# Tuning a minibinder against a Bacillota zinc peptidase

The target was a zinc peptidase from Bacillota, possibly a single domain of a larger protein. Every structure and binding effect described here was predicted by computer, and none was measured.

Target sequence: MKELIHQLVRKYRTNCPFDIAKALGIHIRYCDLGSTTKGLYYHKLRRRFIVIHNGLTPEWERFVCAHELGHDRLHKGISRFFMEEHSYFSSGKFEQQANRFAVLLLSAGNPPLADETLDHYLPRIGLPKETALFFDHKTEQ

Starting binder: NDDEDEIFEEAIELFAKFLKLSSKAKSKKDRRKAMRKAFKEFFEFFAELDDDDDDDLYIYFFFFEQ

Here is the predicted structure of the unmutated complex.
Amino acid sequence: MKELIHQLVRKYRTNCPFDIAKALGIHIRYCDLGSTTKGLYYHKLRRRFIVIHNGLTPEWERFVCAHELGHDRLHKGISRFFMEEHSYFSSGKFEQQANRFAVLLLSAGNPPLADETLDHYLPRIGLPKETALFFDHKTEQ
Amino acid sequence: NDDEDEIFEEAIELFAKFLKLSSKAKSKKDRRKAMRKAFKEFFEFFAELDDDDDDDLYIYFFFFEQ
Repeated sequence: MKELIHQLVRKYRTNCPFDIAKALGIHIRYCDLGSTTKGLYYHKLRRRFIVIHNGLTPEWERFVCAHELGHDRLHKGISRFFMEEHSYFSSGKFEQQANRFAVLLLSAGNPPLADETLDHYLPRIGLPKETALFFDHKTEQ
Repeated sequence: NDDEDEIFEEAIELFAKFLKLSSKAKSKKDRRKAMRKAFKEFFEFFAELDDDDDDDLYIYFFFFEQ
């Protein structure tokens, strides 16, 4: 996963998920997705969309955009999305990978300072505090 | 292009409508049932537009409950 992130950041010269998505030809839309859904990604007719809930903070918009971009990069054509319905209500493997993709992309080129806690790091790079759950010490693997 | 944009905007609005309805469900089981209905409606929308296209629909969601 780190190799994929490094290739994306080098190719597009940014870690901004909005800029990368636009460069990949992915359409970004904002819509009211209700109280439980923060975003979605879909692909049909050779078109790709990232839809972001319009009630989010800028920090959450960035994270959601990066998360859905992770599905485009990692989960394209792997399984029919209705083959395993459990993914909607579970923190399944695909969702864990998309969350890890997001934190790696958004932290790329701006690592934590020495002795910096996540409570200070996440606001500094513009990520929601709640995304601390997705920082994985095994990202070095 | 304008016609294609309108079609995809209609699809987003349709799916958002069902997502909003599903978020009102009182249990995880009821949300799952509502989401299955939302997926069915979304697929039927594209099936009416896409007679000979072999492209599968790929869709992923992000939920973050605290």

The starting design had 66 residues, comprising two helices, an aspartate-rich loop and a largely aromatic strand near the C-terminus. It could not be placed on the target with confidence. In each round, a script introduced mutations into the best design so far, called the parent.

## Round 1

There was reason to expect that Met35Val and Phe64Gln together left binding neither stronger nor weaker. They shortened a side chain in the binder's second helix and made its tail more polar. Neither parent nor variant had a reliable pose to interpret, and the starting design stayed.

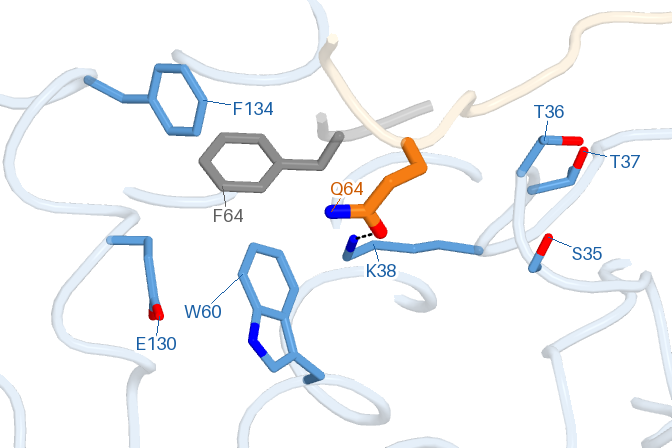
Phe64Gln with target Thr36, Lys38 and Trp60, showing the old side chain in gray, the new one in orange and target residues in blue. Each close-up shows one of several predicted models, with close polar atoms joined by dashes; only those that persist from model to model count as bonds in the text.

## Round 2

Predicted affinity after Tyr58Gln and Phe64Arg stood level with the parent's. Replacing these two rings, in the binder's strand and tail, with polar groups still gave no dependable placement. Neither mutation was kept.

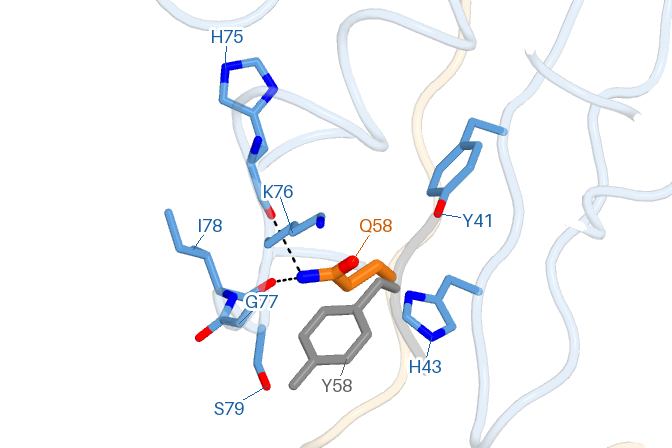
Tyr58Gln with target Tyr41, His43 and Gly77.

## Round 3

The Lys20Arg variant was predicted to bind the target better, and it became the parent. The binder now had a credible pose, in which Arg20, on the first helix, lay against target Asp32 and Gly34 and hydrogen-bonded to the Asp32 backbone. Arginine keeps lysine's charge but offers a broad, flat group with more hydrogen-bond donors, which may have helped it hold this target loop.

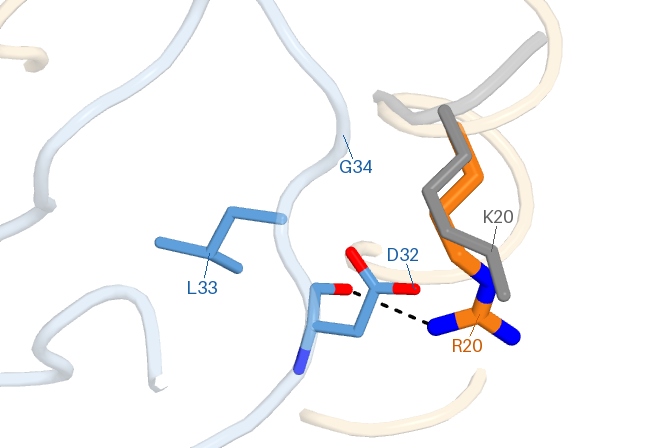
Lys20Arg with target Asp32, Leu33 and Gly34.

## Round 4

In the Asp50Asn variant, modelled recognition of the target was intact. This binder loop residue had no consistent partner as aspartate and only grazed target Lys44 as asparagine. Its charge apparently mattered little, and the parent was retained.

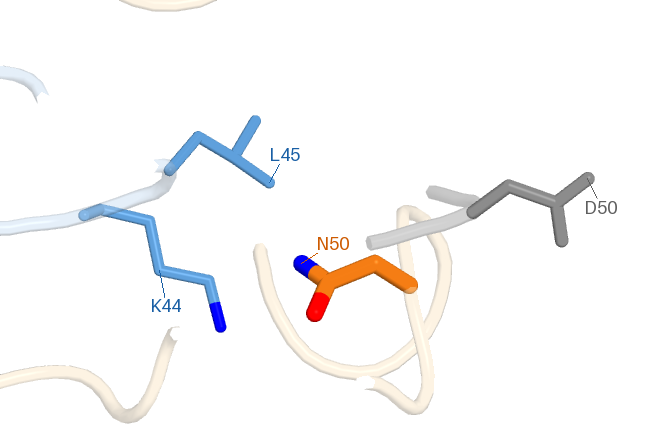
Asp50Asn with target Lys44 and Leu45.

## Round 5

The Phe46Lys variant was predicted to engage the target less strongly than the parent did, and was dropped. Phe46, in the binder's second helix, had rested on target Tyr42 and Lys44; with lysine, the pose became uncertain. Removing a flat, hydrophobic surface probably hurt, and a positive charge beside target Lys44 may have added to the cost.

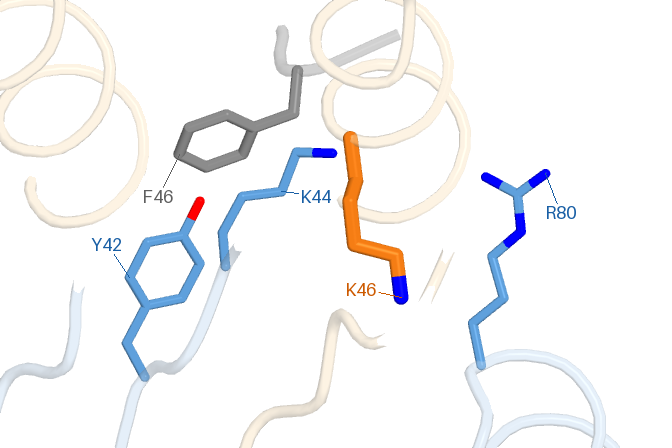
Phe46Lys with target Tyr42, Lys44 and Arg80.

## Round 6

With Phe8Gln on the binder, computed affinity increased, and the mutation was carried forward. On the first helix, Phe8 had lain against target Tyr42, Lys44, Leu45, Arg47 and Phe49, with a backbone-mediated hydrogen bond to Tyr42. Gln8 kept only Phe49 as a packing partner but hydrogen-bonded to both Tyr42 and the Lys44 backbone. A well-placed amide seemingly suited these polar groups better than a bulky ring did.

Elsewhere, binder Phe46 reached target Leu45, and binder Phe63 gained a backbone hydrogen bond with target Lys38. Binder Phe64 moved from target Trp60 to Ser35.

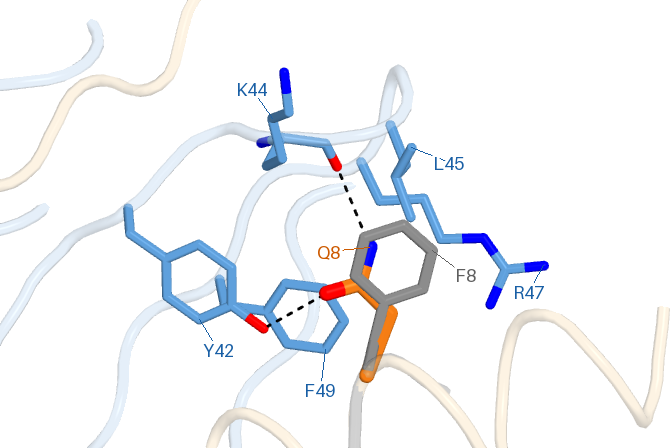
Phe8Gln with target Tyr42, Lys44 and Phe49.

## Round 7

There was reason to expect that Phe46Met made binding much weaker, so it was not kept. The binder's ring had spanned target Tyr42, Lys44 and Leu45, whereas methionine met only Lys44. Binder Asp55 also lost its hydrogen bond to the target's Leu45 backbone. Hydrophobicity alone was apparently not enough here.

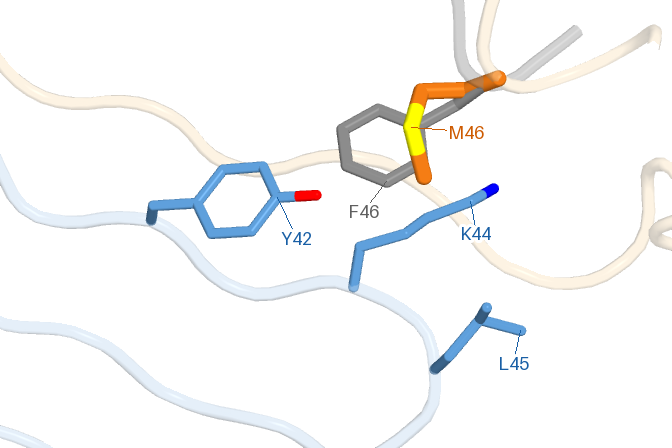
Phe46Met with target Tyr42, Lys44 and Leu45.

## Round 8

Predicted affinity after Phe46Ile stood far below the parent's, and the variant was discarded. Isoleucine likewise kept target Lys44 while losing Tyr42 and Leu45, and new contacts from binder Gln8, Glu9 and Leu57 did not compensate. A short, branched side chain probably could not substitute for the ring's broad face.

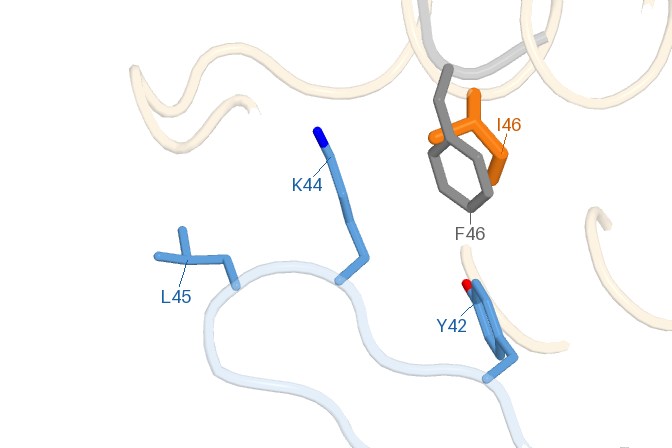
Phe46Ile with target Tyr42, Lys44 and Leu45.

## Round 9

The variant carrying Glu9Ile and Glu65Arg was predicted to bind worse and was set aside. Glu9, in the binder's first helix, had formed a salt bridge with target Arg29, which isoleucine merely brushed. In the tail, residue 65 hardly met target Lys38 with either charge. The lost ion pair was the more obvious explanation, though the mutations were not tested separately.

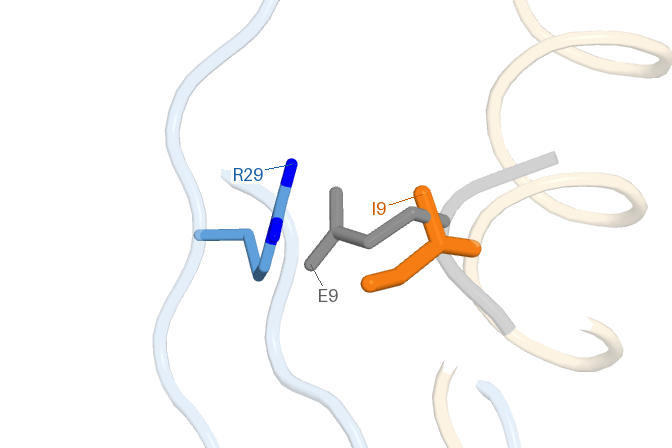
Glu9Ile with target Arg29.

## Round 10

In the variant with Ala16Arg and Phe61Tyr, modelled recognition was much poorer, and the parent stayed. Ala16, on the first helix, had lightly touched target Cys31, Asp32 and Leu33, while Phe61, on the strand, had packed against target Leu40. The variant had no reliable pose. Crowding by arginine or an awkwardly placed tyrosine hydroxyl could have been responsible.

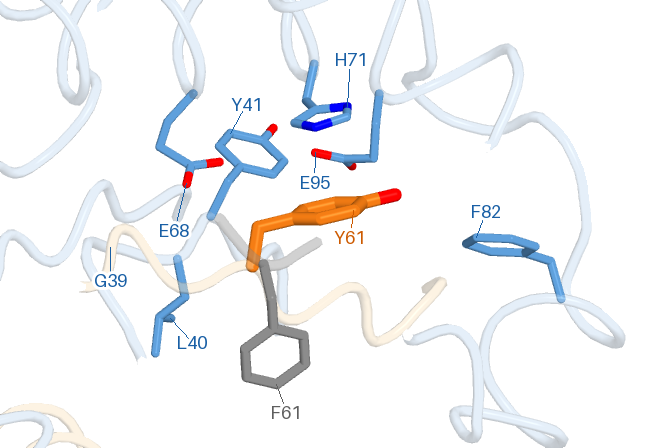
Phe61Tyr, laid onto the parent's pose, with target Gly39, Leu40 and Glu68.

## Round 11

The Leu19Ile variant was predicted to engage the target less strongly than the parent did, and was not adopted. This first-helix residue kept its contact with target Leu33 and added Thr37. However, binder Arg20 lost target Gly34, binder Ser23 lost target Ser35, and binder Phe63 lost its backbone hydrogen bond with target Lys38. Branching closer to the backbone may have shifted how the helix sat.

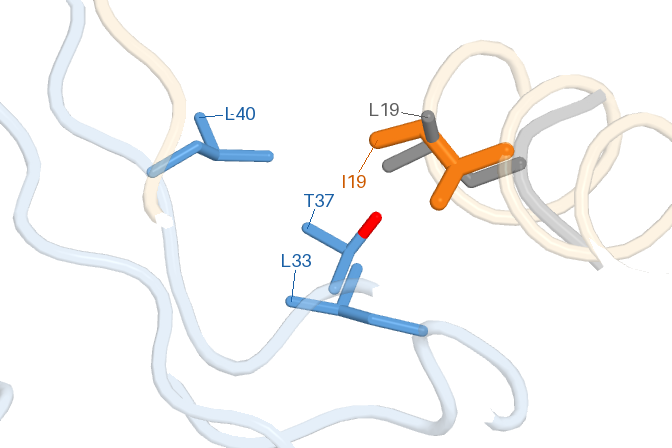
Leu19Ile with target Leu33, Thr37 and Leu40.

## Round 12

With Asp53Lys on the binder, computed affinity roughly matched the parent's. Neither side chain held a steady target contact from this loop position, which may explain why reversing the charge was tolerated. Asp53 remained.

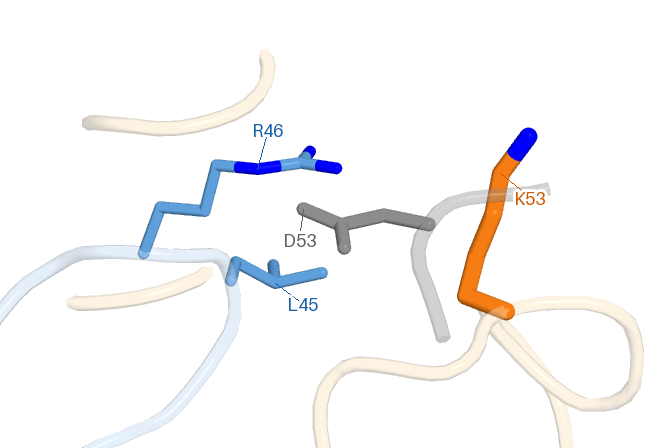
Asp53Lys with target Leu45 and Arg46.

## Round 13

There was reason to expect that Ser23Thr weakened binding, and serine was retained. Late in the binder's first helix, Ser23 had nestled against target Gly34, Ser35 and Thr36, but threonine met only Gly34. Its extra methyl group probably hindered a close approach to the loop.

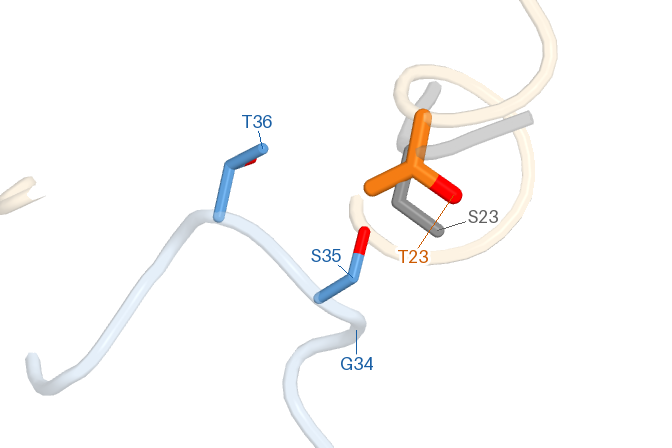
Ser23Thr with target Gly34, Ser35 and Thr36.

## Round 14

Predicted affinity after Ala16Gln and Phe61Ile stood below the parent's, so neither was kept. Gln16 packed against target Cys31 and Asp32 and hydrogen-bonded to the Asp32 backbone, while binder Arg20 lost its own bond to that backbone. Ile61 only skimmed target Leu40 and nearby residues, giving up the ring's firmer contact. Competition for Asp32 and looser strand packing were both plausible causes, and the pair could not distinguish them.

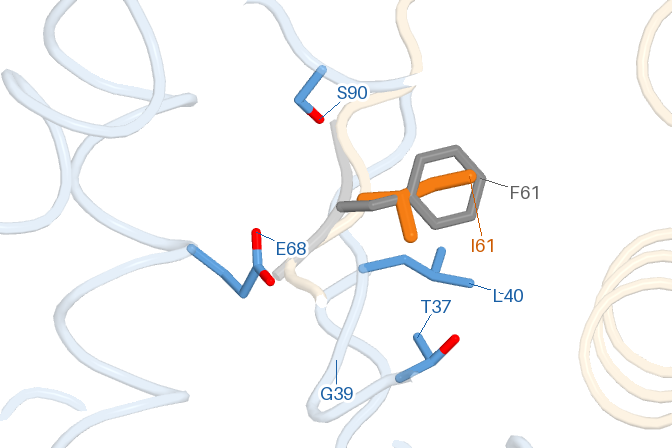
Phe61Ile with target Thr37, Gly39 and Leu40.

## Round 15

The Phe42Trp variant was predicted to bind the target worse and was dropped. Both rings, projecting from the second helix, packed on target Tyr42. With tryptophan, though, binder Phe46 lost that tyrosine, and binder Phe63 lost its backbone hydrogen bond with target Lys38. The larger ring may have displaced its neighbour from their shared partner.

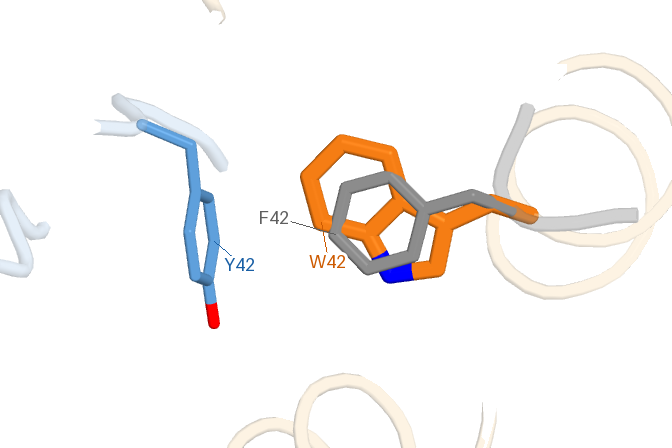
Phe42Trp with target Tyr42.

## Round 16

In the Phe42Lys variant, modelled recognition was far poorer, and the parent was unchanged. A flexible, charged chain replaced the ring that had rested on target Tyr42, and the binder could no longer be placed confidently. Taken with the tryptophan result, this suggested a need for both phenylalanine's hydrophobicity and its size.

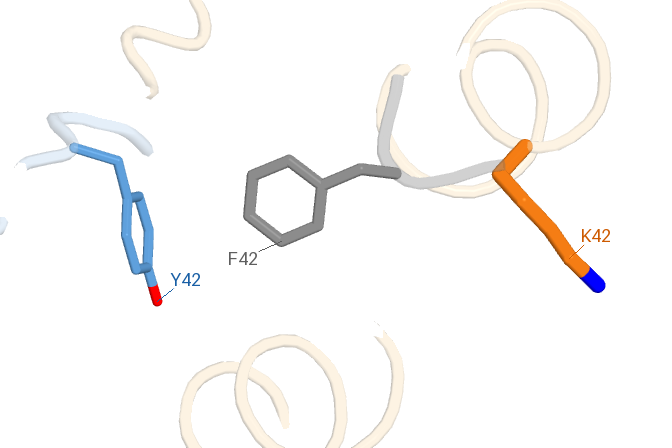
Phe42Lys, laid onto the parent's pose, with target Tyr42.

## Round 17

The variant combining Phe15Met and Phe39Tyr was predicted to engage the target much more strongly than the parent did, and it became the new parent. On the first helix, Phe15 had packed against target Leu40, which methionine only grazed. On the second, Phe39 had no steady partner, and tyrosine just reached target Phe81 and Met83.

These slight contacts did not explain so large a gain. Binder Leu19 did pick up target Thr37, and binder Asp56 gained a backbone hydrogen bond with target His43, although binder Ser23 lost target Gly34. The binder may have settled better as a whole, but neither mutation could be credited alone.

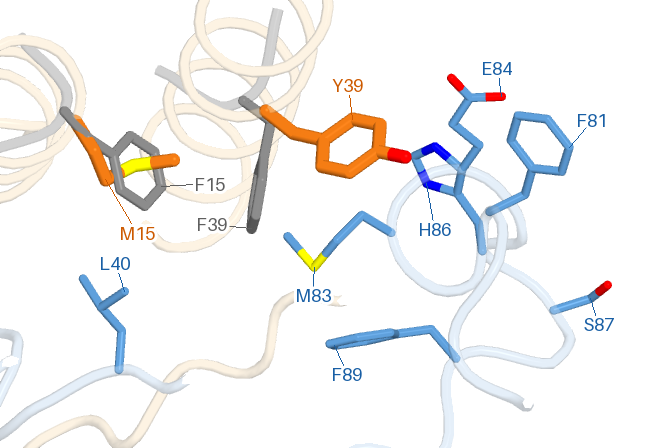
Phe15Met and Phe39Tyr with target Leu40, Phe81 and Met83.

## Round 18

With Ser22Val and Arg32Glu on the binder, computed affinity was about the same as the parent's, and neither was carried forward. Residue 22, on the first helix, only brushed target Thr36 in either form. Residue 32, on the second, exchanged a glancing contact with target His86 for packing on Phe89. Binder Arg20 and Ser23 rearranged their contacts with the target loop, with gains and losses that perhaps cancelled.

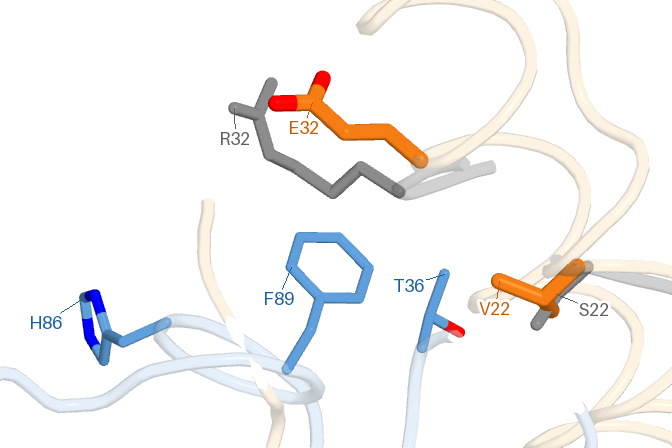
Ser22Val and Arg32Glu with target Thr36, His86 and Phe89.

## Round 19

There was reason to expect that Phe46Met, tried on the updated parent, made binding much weaker. This time methionine kept target Tyr42 and Lys44, but it again lost Leu45. Binder Ile12 also lost target Arg29, and binder Asp56 lost its hydrogen bond with target His43. A new salt bridge between binder Asp50 and target Lys44 did not compensate. The ring itself again appeared to matter, and Phe46 stayed.

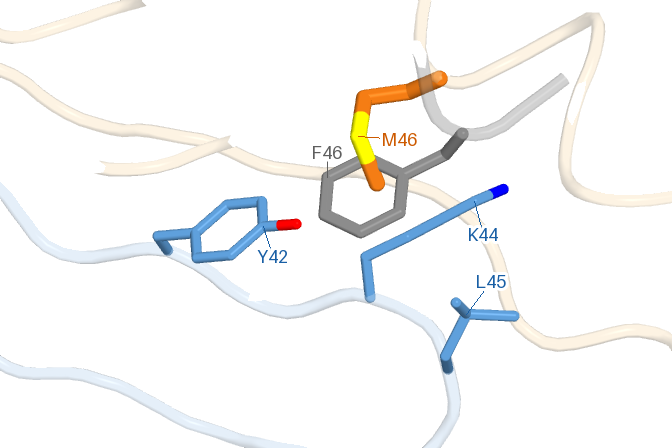
Phe46Met with target Tyr42, Lys44 and Leu45.

## The best design and what the target wants

The best design came from round 17 and carried Phe8Gln, Phe15Met, Lys20Arg and Phe39Tyr. It had a confidently modelled interface and was predicted to bind far better than the starting design.

Final binder: NDDEDEIQEEAIELMAKFLRLSSKAKSKKDRRKAMRKAYKEFFEFFAELDDDDDDDLYIYFFFFEQ

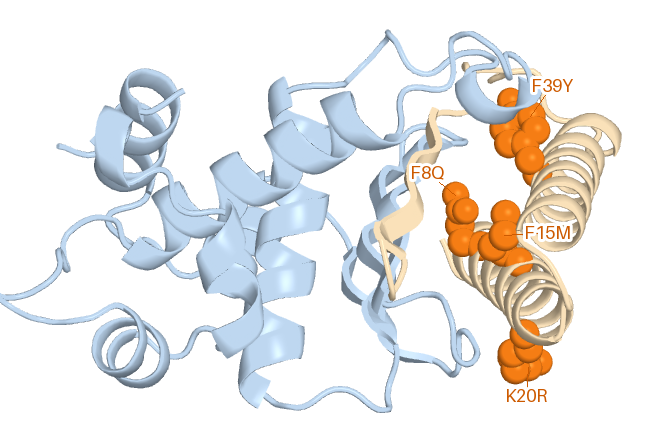
The final complex, with the target in pale blue, the binder in pale orange and side chains that differ from the start as orange spheres.

Along the first helix, the predictions favored hydrogen-bonding side chains at two places: Gln8 against target Tyr42 and the Lys44 backbone, and Arg20 against the target's Asp32 backbone. Between them, binder Ile12 covered target Arg29, Tyr42, Phe49 and Val51. Leu19 and the small Ser23 fitted the target's loop from Leu33 to Thr37 better than their beta-branched replacements. On the second helix, phenylalanine was preferred at both 42 and 46, packing on target Tyr42. Met15 and Tyr39 were supported only as a pair.

Acidic binder residues met the target's basic ones in the final model: Glu4 and Asp5 with Arg47, Glu9 with Arg29, Asp54 and Asp55 with Lys44, and Asp53 with Arg46, although that last position had tolerated lysine in an earlier parent. The binder's strand and tail paired with the target backbone, joining Tyr58 to His43, Tyr60 to Tyr41, Phe62 to Lys38 and Gly39, and Phe64 to Thr36. Binder Tyr60 and Phe62 also laid their rings against the target helix bearing His67 and His71, though neither was mutated.

The predictions thus favored keeping this strand pairing, the charge complementarity and the two second-helix phenylalanines. They argued against non-aromatic residues at 46, lysine or tryptophan at 42, and beta-branching at 19 or 23. Less certainly, because these changes came in pairs, they also discouraged losing the acid at 9, enlarging Ala16 or replacing Phe61.